# Fitting an antibody to an arginine and its neighbours

An arginine stands on a helix of this target, a secreted protein, with acidic and basic neighbours on either side. The binder is an antibody Fv, numbered sequentially along each chain.

Target: MTTYVITIPGTFLRDPSDDVRSALVRLLRPADPHHTSLGQQEDLDLLTVNDDNTFSIRLEVTADDSRNAEEDAKRTAASALREAGFAPDEAPLGPATVTGIDNQA

Starting design: VH: EVQLVQSGAEVKKPGESLRISCKGSGYTFNLPPIEWVRQMPGKGLEWMGDIPLLISSTNYSPSFQGHVTISADKSISTAYLQWSSLKASDTAMYYCARSDGSGTIALAYWGQGTLVTVSS VL: DIVMTQTPLSLPVTPGEPASISCKSSQSLGGEDDPIQYLTWYLQKPGQSPQLLIYWASDRASGVPDRFSGSGSGTDFTLKISRVEAEDVGVYYCQNELTKTPTFGQGTKLEIK

Here is the predicted structure of the unmutated complex.
Amino acid sequence: MTTYVITIPGTFLRDPSDDVRSALVRLLRPADPHHTSLGQQEDLDLLTVNDDNTFSIRLEVTADDSRNAEEDAKRTAASALREAGFAPDEAPLGPATVTGIDNQA
Amino acid sequence: EVQLVQSGAEVKKPGESLRISCKGSGYTFNLPPIEWVRQMPGKGLEWMGDIPLLISSTNYSPSFQGHVTISADKSISTAYLQWSSLKASDTAMYYCARSDGSGTIALAYWGQGTLVTVSS
Amino acid sequence: DIVMTQTPLSLPVTPGEPASISCKSSQSLGGEDDPIQYLTWYLQKPGQSPQLLIYWASDRASGVPDRFSGSGSGTDFTLKISRVEAEDVGVYYCQNELTKTPTFGQGTKLEIK
Repeated sequence: MTTYVITIPGTFLRDPSDDVRSALVRLLRPADPHHTSLGQQEDLDLLTVNDDNTFSIRLEVTADDSRNAEEDAKRTAASALREAGFAPDEAPLGPATVTGIDNQA
Repeated sequence: EVQLVQSGAEVKKPGESLRISCKGSGYTFNLPPIEWVRQMPGKGLEWMGDIPLLISSTNYSPSFQGHVTISADKSISTAYLQWSSLKASDTAMYYCARSDGSGTIALAYWGQGTLVTVSS
Repeated sequence: DIVMTQTPLSLPVTPGEPASISCKSSQSLGGEDDPIQYLTWYLQKPGQSPQLLIYWASDRASGVPDRFSGSGSGTDFTLKISRVEAEDVGVYYCQNELTKTPTFGQGTKLEIK
């Protein structure tokens, strides 16, 4: 089992309110990358929303390999967005990528 | 345990108003959208609309836009489906449903259904 | 709106035999590079509410026997039952979960002949 930091890019095609952004952070907080050495050292934010409504979600995921970690992270992000009221085509996600590996495991 | 409990069966006449309810229990404050599904007698499932409980943006199927009103009272975890003037063609079973909050986005939990009969 | 087309609409099966149900969407329910396919299967047994069987095209919901399997991508999806049991009778529905108007297929009635 290895702990990964996975970045999932996306685009809001419907503007998120401040309440929605706060709800997304709350839903994703259990996977906050600040629990990893890399997340603390780089101060990696759980959610970044840019002025053009693109966003990045960064999650810590423990899995057997990077492919499983990427799939698990993308499922977590998709679920949180749906709970926040976004259909998948209202906030389409791009490919998940490994952006960090926590070497303590 | 997550449950959706719907209000009881209704027998109404054309032109009457009606509001049916769907009460969620067994989960915490962060509710996923509540969705409504119609099933006419002997027919398939039809998605009617949903209400995301974190925001005010209700969505409707084009077939139901303007014919029903979906609303919610978040303080009691209850969603509503409402008609101002029922028609005989509104005779159907109505289900509410939601996802498994932190698992899948598919409709994992379904209410027991509310049978609405509209007849002269 | 996405049109979901199921075939067959009626599926008589002998117990112990396999069954296969097709669902086709009018547009893709997942990107080429996206492992997620936003297609869901439900079963409605006689006199009951619908129950979730398969989500994201191939993931079994909790408590669903492994004789049920889903597959497919893009616009073509399949639900298979490896050996039909009497308790599997009912109407099977596919649903698009991609858009904010998540439409159902017409249903496939599985019955014991």

That arginine is the target's Arg82, which starts out in salt bridges with heavy-chain Glu35 and Asp50. The structures and binding effects that follow, however plausible, are computed rather than measured. Each mutant is made from the best design so far, called the working design, and compared with it.

## Light-chain p.Leu98Thr + p.Thr99His

Q: In CDR-L3, Leu98 rests against target Pro88 and Asp89, with a backbone-to-backbone hydrogen bond to Asp89, which Thr99 also touches. Where does this mutant stand in predicted binding?

A: Far behind the working design. No convincing complex emerges. Branching close to the backbone at 98 or a bulky ring at 99 might disturb the hydrogen bond.

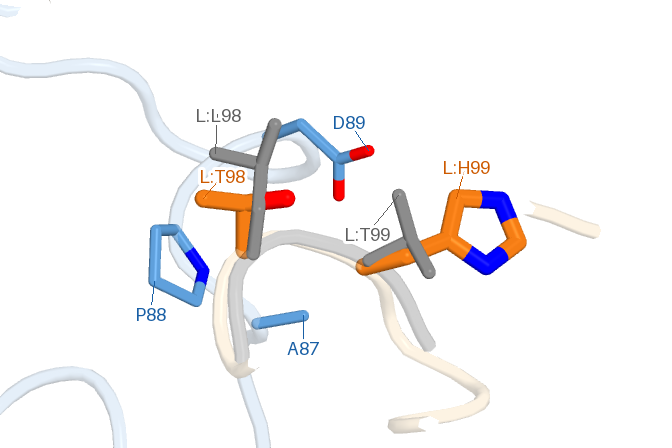
Light-chain p.Leu98Thr + p.Thr99His near target Pro88 and Asp89, with old side chains gray, new ones orange and target residues blue. These views use one predicted model apiece and draw its polar contacts as dashes; some don't hold up in repeat predictions, and the text doesn't count them.

## Light-chain p.Ile36Ser + p.Thr99Pro

Q: Ile36 in CDR-L1 leans on target Lys74, and Thr99 on target Asp89. Plainly, do these mutations help or harm predicted binding?

A: They harm it greatly, leaving no reliable pose. Serine offers less contact surface and proline constrains the loop's backbone, so either could be responsible.

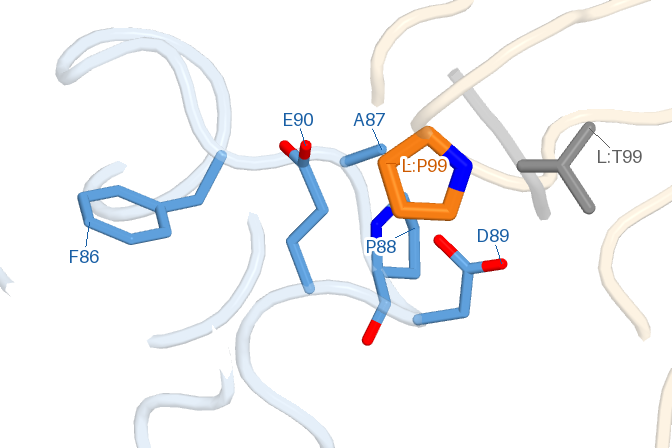
Light-chain p.Thr99Pro overlaid on the working design's pose, near target Pro88, Asp89 and Glu90.

## Heavy-chain p.Ile55Leu + light-chain p.Leu98His

Q: Ile55 in CDR-H2 meets target Val20, while Leu98 sits against target Pro88 and Asp89. Would these mutations make modelled binding worse or better?

A: Neither. Leu55 touches target Val20 and Gly85. His98 gives up the packing but keeps the backbone bond to Asp89, suggesting that this bond matters more than leucine's bulk. The working design stays.

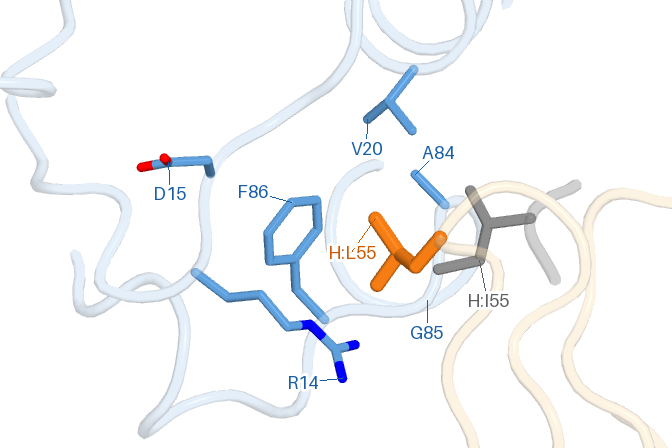
Heavy-chain p.Ile55Leu near target Val20, Ala84 and Gly85.

## Heavy-chain p.Pro32Val + light-chain p.Leu98Asp

Q: Pro32 in CDR-H1 only grazes target Glu83, and Leu98 lies beside target Pro88 and Asp89. Suppose you are deciding whether to order this mutant: is it expected to bind better or worse?

A: Much worse, with no dependable placement on the target. An aspartate beside Asp89 may be repelled, though losing the proline could also reshape CDR-H1.

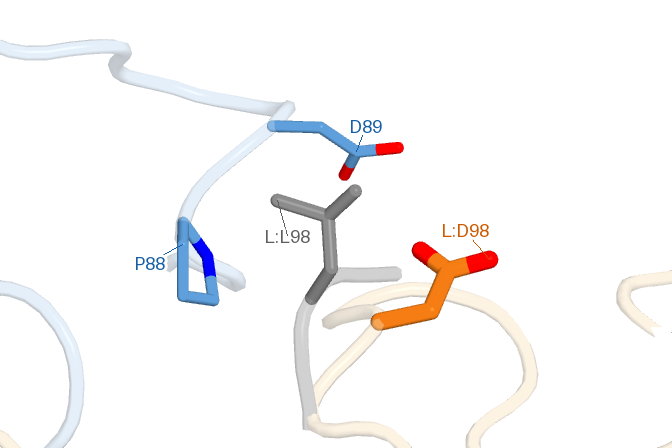
Light-chain p.Leu98Asp overlaid on the working design's pose, near target Pro88 and Asp89.

## Heavy-chain p.Ile55Phe + p.Ile105Phe

Q: Ile55 contacts target Val20, and Ile105 in CDR-H3 lies against target Ser79 and Arg82. With both made aromatic, would you predict a stronger or weaker binder?

A: Neither; it is comparable, and is not kept. Phe55 spreads across target Arg14, Val20, Gly85 and Phe86, while Phe105 meets Ala78 and Arg82. Heavy-chain Ser57 gains a hydrogen bond to Arg14, but heavy-chain Pro33 leaves target Glu83 and light-chain Leu98 loses its packing against Asp89. Gains and losses may cancel.

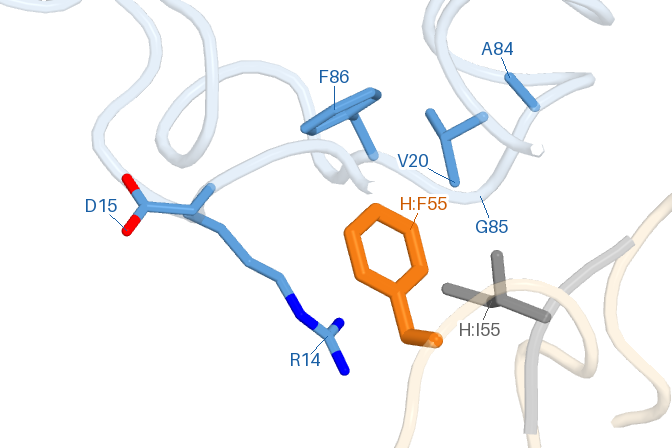
Heavy-chain p.Ile55Phe near target Arg14, Val20, Gly85 and Phe86.

## Heavy-chain p.Asp50Pro + light-chain p.Thr99Val

Q: Asp50 in CDR-H2 pairs with target Arg82, and Thr99 touches target Asp89. Where do the predictions place this mutant?

A: Far behind, without a credible complex. Proline removes a charge and may distort the strand. Valine keeps threonine's shape but lacks its hydroxyl, which could matter beside an aspartate.

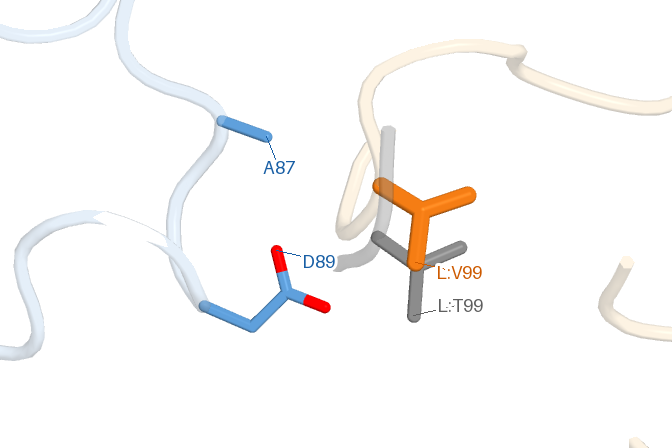
Light-chain p.Thr99Val near target Ala87 and Asp89.

## Heavy-chain p.Gly101Lys + light-chain p.Leu98Ile

Q: Gly101 in CDR-H3 brushes target Ser79 and Glu83, while Leu98 adjoins target Pro88 and Asp89. Does this pair help or harm modelled binding?

A: It harms it severely, and the binding mode becomes uncertain. Lysine may not fit where glycine does. Isoleucine, like the threonine tried earlier, branches near the backbone and might crowd the bond to Asp89.

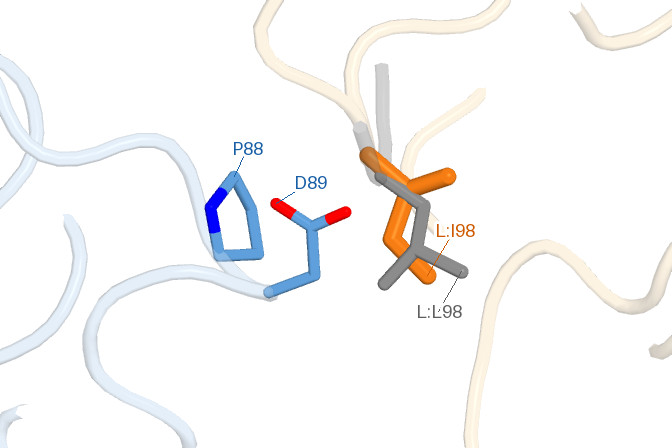
Light-chain p.Leu98Ile near target Pro88 and Asp89.

## Heavy-chain p.Ser102Ala + light-chain p.Tyr55Phe

Q: Ser102 in CDR-H3 skims target Ser79 and Glu83, and the framework residue Tyr55 has no stable contact with the target. Would removing both hydroxyls make predicted binding worse or better?

A: Neither. The new residues make no lasting contact with the target, so the hydroxyls probably contribute little. The working design is unchanged.

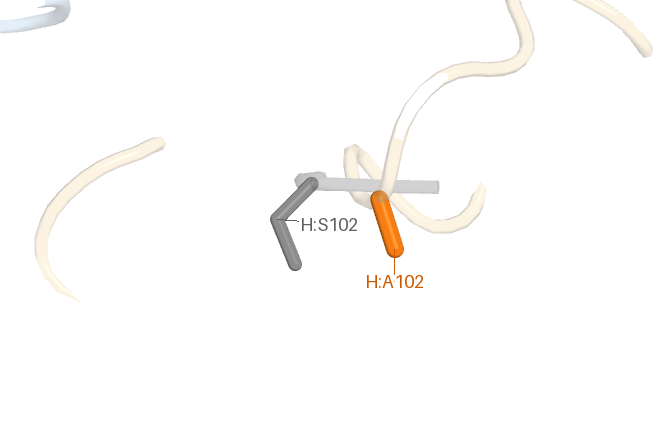
Heavy-chain p.Ser102Ala, with the earlier binder overlaid on the new pose and no target residue near enough to draw.

## Heavy-chain p.Asp50Gln + light-chain p.Thr99Tyr

Q: Asp50 forms a salt bridge with target Arg82, and Thr99 sits next to target Asp89. Before you order this mutant, is it predicted to bind better or worse?

A: Far worse, with no trustworthy pose. Glutamine lacks the charge, and tyrosine may be too large. Every Thr99 replacement so far accompanies a collapse, though always alongside another mutation.

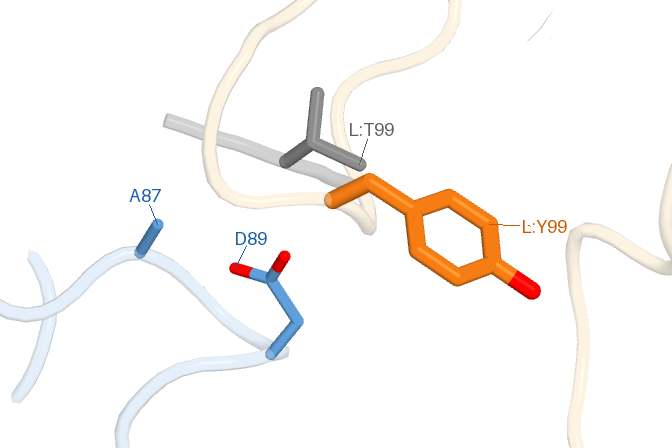
Light-chain p.Thr99Tyr near target Ala87 and Asp89.

## Heavy-chain p.Pro52Asn + light-chain p.Trp56Arg

Q: Pro52 in CDR-H2 covers target Gly85, and Trp56 in CDR-L2 lies against target Arg75. Would you call the modelled result stronger or weaker?

A: Neither, so it is set aside. Asn52 hydrogen-bonds to the backbone of target Glu83, while heavy-chain Pro33 loses touch with that residue. Arg56 still contacts Arg75 despite their like charges. The new bond may offset these costs.

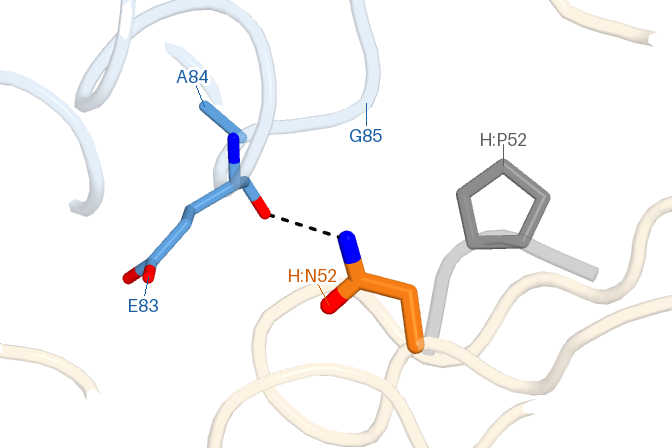
Heavy-chain p.Pro52Asn near target Glu83, Ala84 and Gly85.

## Heavy-chain p.Ile55Thr + light-chain p.Lys100Thr

Q: Ile55 touches target Val20, and Lys100 in CDR-L3 rests on target Glu90. How does this mutant's computed binding compare with the working design's?

A: It is level, and is not adopted. Thr55 only brushes target Val20 and Ala84, but heavy-chain Leu54 now reaches Ala23. Thr100 keeps the Glu90 contact, so lysine's charge appears dispensable.

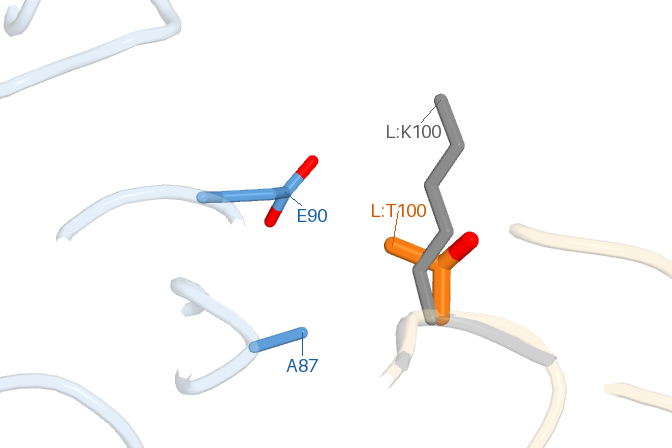
Light-chain p.Lys100Thr near target Ala87 and Glu90.

## Light-chain p.Asp34Ser + p.Leu98Val

Q: Asp34 in CDR-L1 makes a salt bridge with target Lys74, and Leu98 meets target Pro88 and Asp89. Do these smaller residues help or harm predicted binding?

A: They harm it badly; no believable complex forms. Serine cannot make the salt bridge, and valine again puts a branch next to the backbone at 98. Either or both may be responsible.

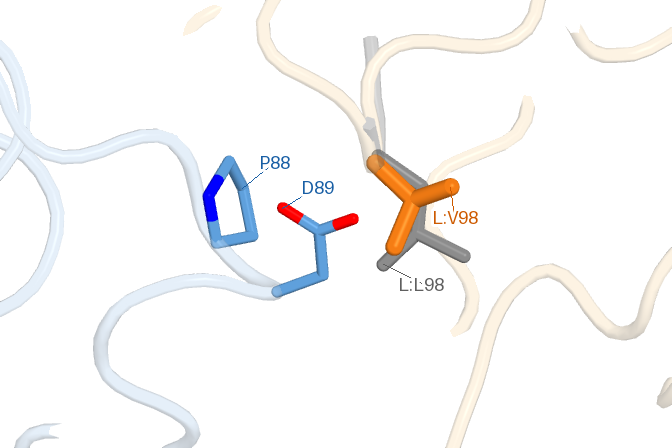
Light-chain p.Leu98Val near target Pro88 and Asp89.

## Heavy-chain p.Asn30Phe + p.Asp100Phe

Q: Asn30 in CDR-H1 touches target Leu27, while Asp100 in CDR-H3 has no regular partner on the target. Would two phenylalanines make expected binding worse or better?

A: Worse, so they are dropped. Phe30 contacts target Arg26 and Leu27, and Phe100 grazes Glu83. These contacts do not explain the decline; perhaps Asp100 helps shape its loop.

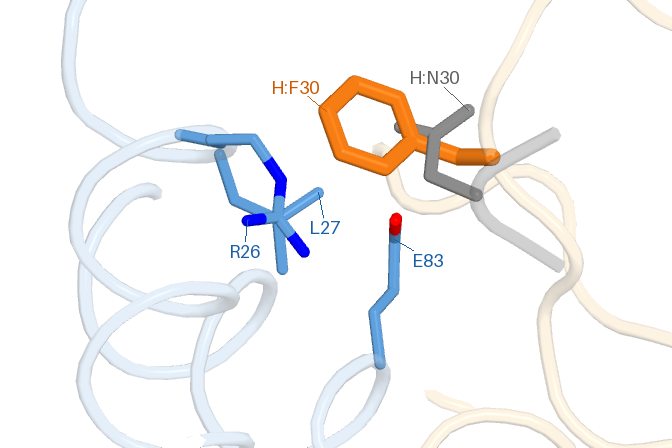
Heavy-chain p.Asn30Phe near target Arg26, Leu27 and Glu83.

## Heavy-chain p.Thr104Ser + light-chain p.Ile36Asp

Q: Thr104 in CDR-H3 makes no consistent contact with the target, and Ile36 leans on target Lys74. If you ordered this mutant, would you expect it to bind better or worse?

A: Better; predicted binding improves, and this becomes the working design. Asp36 forms salt bridges with target Lys74 and Arg75, which probably outweigh repulsion from nearby Glu71. Ser104 lightly touches target Ser79, and its share of the gain is unknown.

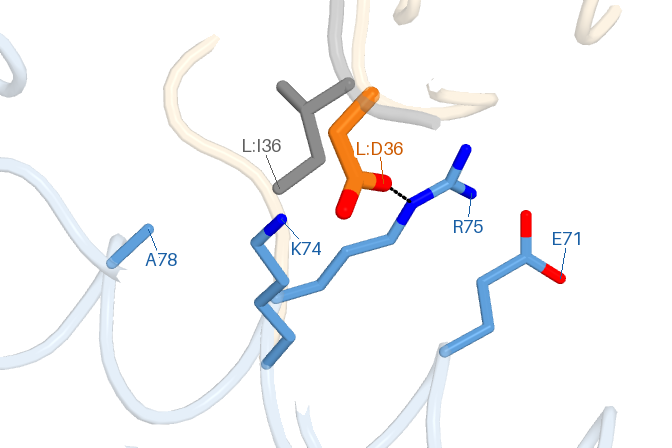
Light-chain p.Ile36Asp near target Glu71, Lys74 and Arg75.

## Heavy-chain p.Pro33Ile + light-chain p.Asp36Ile

Q: Pro33 in CDR-H1 now rests against target Arg82 and Glu83, and Asp36 pairs with target Lys74 and Arg75. Is this mutant predicted to be stronger or weaker?

A: Weaker, and it is discarded. Ile36 touches both basic residues but cannot balance their charge, a likely cost. Ile33 keeps only the Arg82 contact, while heavy-chain Pro32 and Ile55 lose target Glu83 and Ala84, respectively.

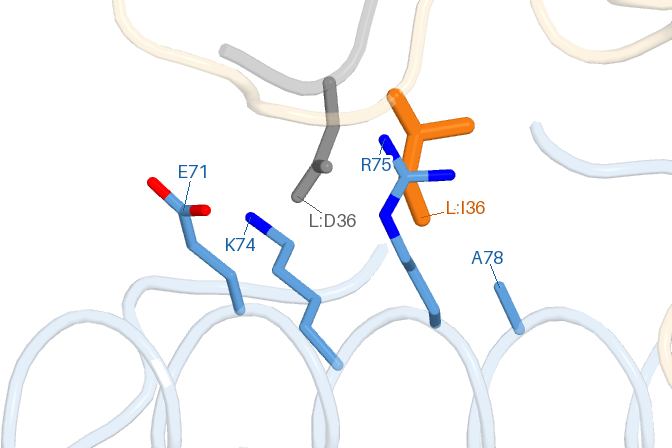
Light-chain p.Asp36Ile near target Glu71, Lys74 and Arg75.

## Heavy-chain p.Pro32His + p.Pro33Lys

Q: Both prolines now contact target Glu83, and Pro33 also meets target Arg82. Where does this mutant stand in modelled binding?

A: Ahead, and it becomes the working design. His32 hydrogen-bonds to Glu83, as does the backbone of Lys33, which has the amide hydrogen that proline lacks. Heavy-chain Leu31 gains contact with target Arg26 and Leu27, and Leu54 with Arg26. Together these changes seem to outweigh Lys33's like charge beside Arg82 and the loss of heavy-chain Asp50's salt bridge.

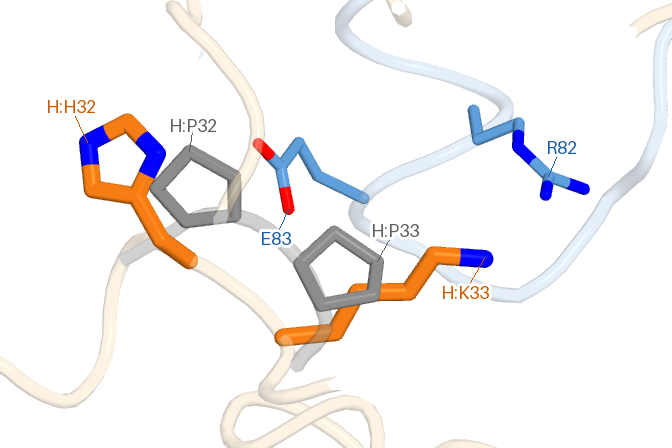
Heavy-chain p.Pro32His + p.Pro33Lys near target Arg82 and Glu83.

## Heavy-chain p.Lys33Ile + light-chain p.Asp36Ile

Q: Lys33 lies along target Arg82 and bonds through its backbone to Glu83, while Asp36 bridges target Lys74 and Arg75. Do two isoleucines help or harm predicted binding?

A: They harm it greatly, and the working design stays. Ile33 keeps the backbone bond, but Ile36 only rests against the basic pair. Light-chain Glu97 loses a salt bridge with Arg82, heavy-chain Ser56 a backbone bond to target Asp19, and heavy-chain Leu54 its contact with Arg26. Losing Asp36's charge is again a plausible cause, though position 33 changes too.

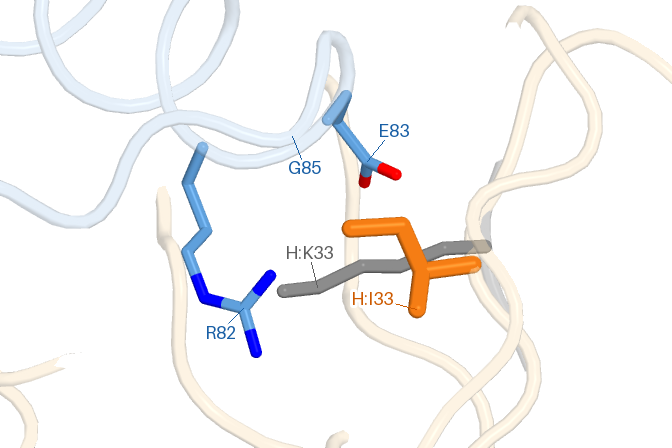
Heavy-chain p.Lys33Ile near target Arg82, Glu83 and Gly85.

## What this target wants

The best design carries heavy-chain p.Pro32His + p.Pro33Lys + p.Thr104Ser and light-chain p.Ile36Asp. It is predicted to bind far better than the start, with a well-defined interface.

Final design: VH: EVQLVQSGAEVKKPGESLRISCKGSGYTFNLHKIEWVRQMPGKGLEWMGDIPLLISSTNYSPSFQGHVTISADKSISTAYLQWSSLKASDTAMYYCARSDGSGSIALAYWGQGTLVTVSS VL: DIVMTQTPLSLPVTPGEPASISCKSSQSLGGEDDPDQYLTWYLQKPGQSPQLLIYWASDRASGVPDRFSGSGSGTDFTLKISRVEAEDVGVYYCQNELTKTPTFGQGTKLEIK

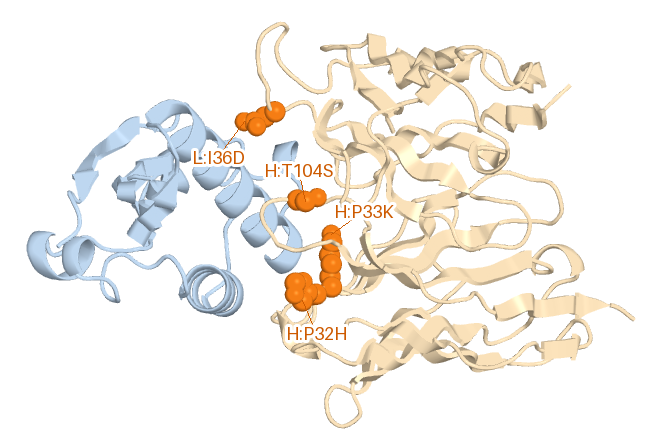
The whole final complex, with the target pale blue, the binder pale orange and side chains that differ from the start as orange spheres.

The predictions favor acidic partners for the target's basic residues. Light-chain Asp36 serves Lys74 and Arg75, with light-chain Asp59 also on Arg75, while heavy-chain Glu35 and light-chain Glu97 hold Arg82. For target Glu83 they favor hydrogen-bond donors: heavy-chain His32, Ser99 and the backbone at 33. Lysine at 33 fares well, though both mutants with isoleucine there also lack Asp36.

Nonpolar heavy-chain residues complete the modelled fit, with Leu31 and Leu54 against target Arg26 and Leu27, and Ile105 against Ser79 and Arg82. Heavy-chain position 55, by target Val20, accepts varied side chains, and larger aromatic surfaces bring no predicted gain in the mutants tried.

At target Pro88 and Asp89, the predictions favor keeping light-chain Thr99 and the backbone bond from position 98, where leucine or histidine serves. They argue against threonine, valine, isoleucine or aspartate at light-chain 98, and against removing the acid at light-chain 34 or 36 or heavy-chain 50. Because every mutation comes paired with another, each of these warnings remains an inference.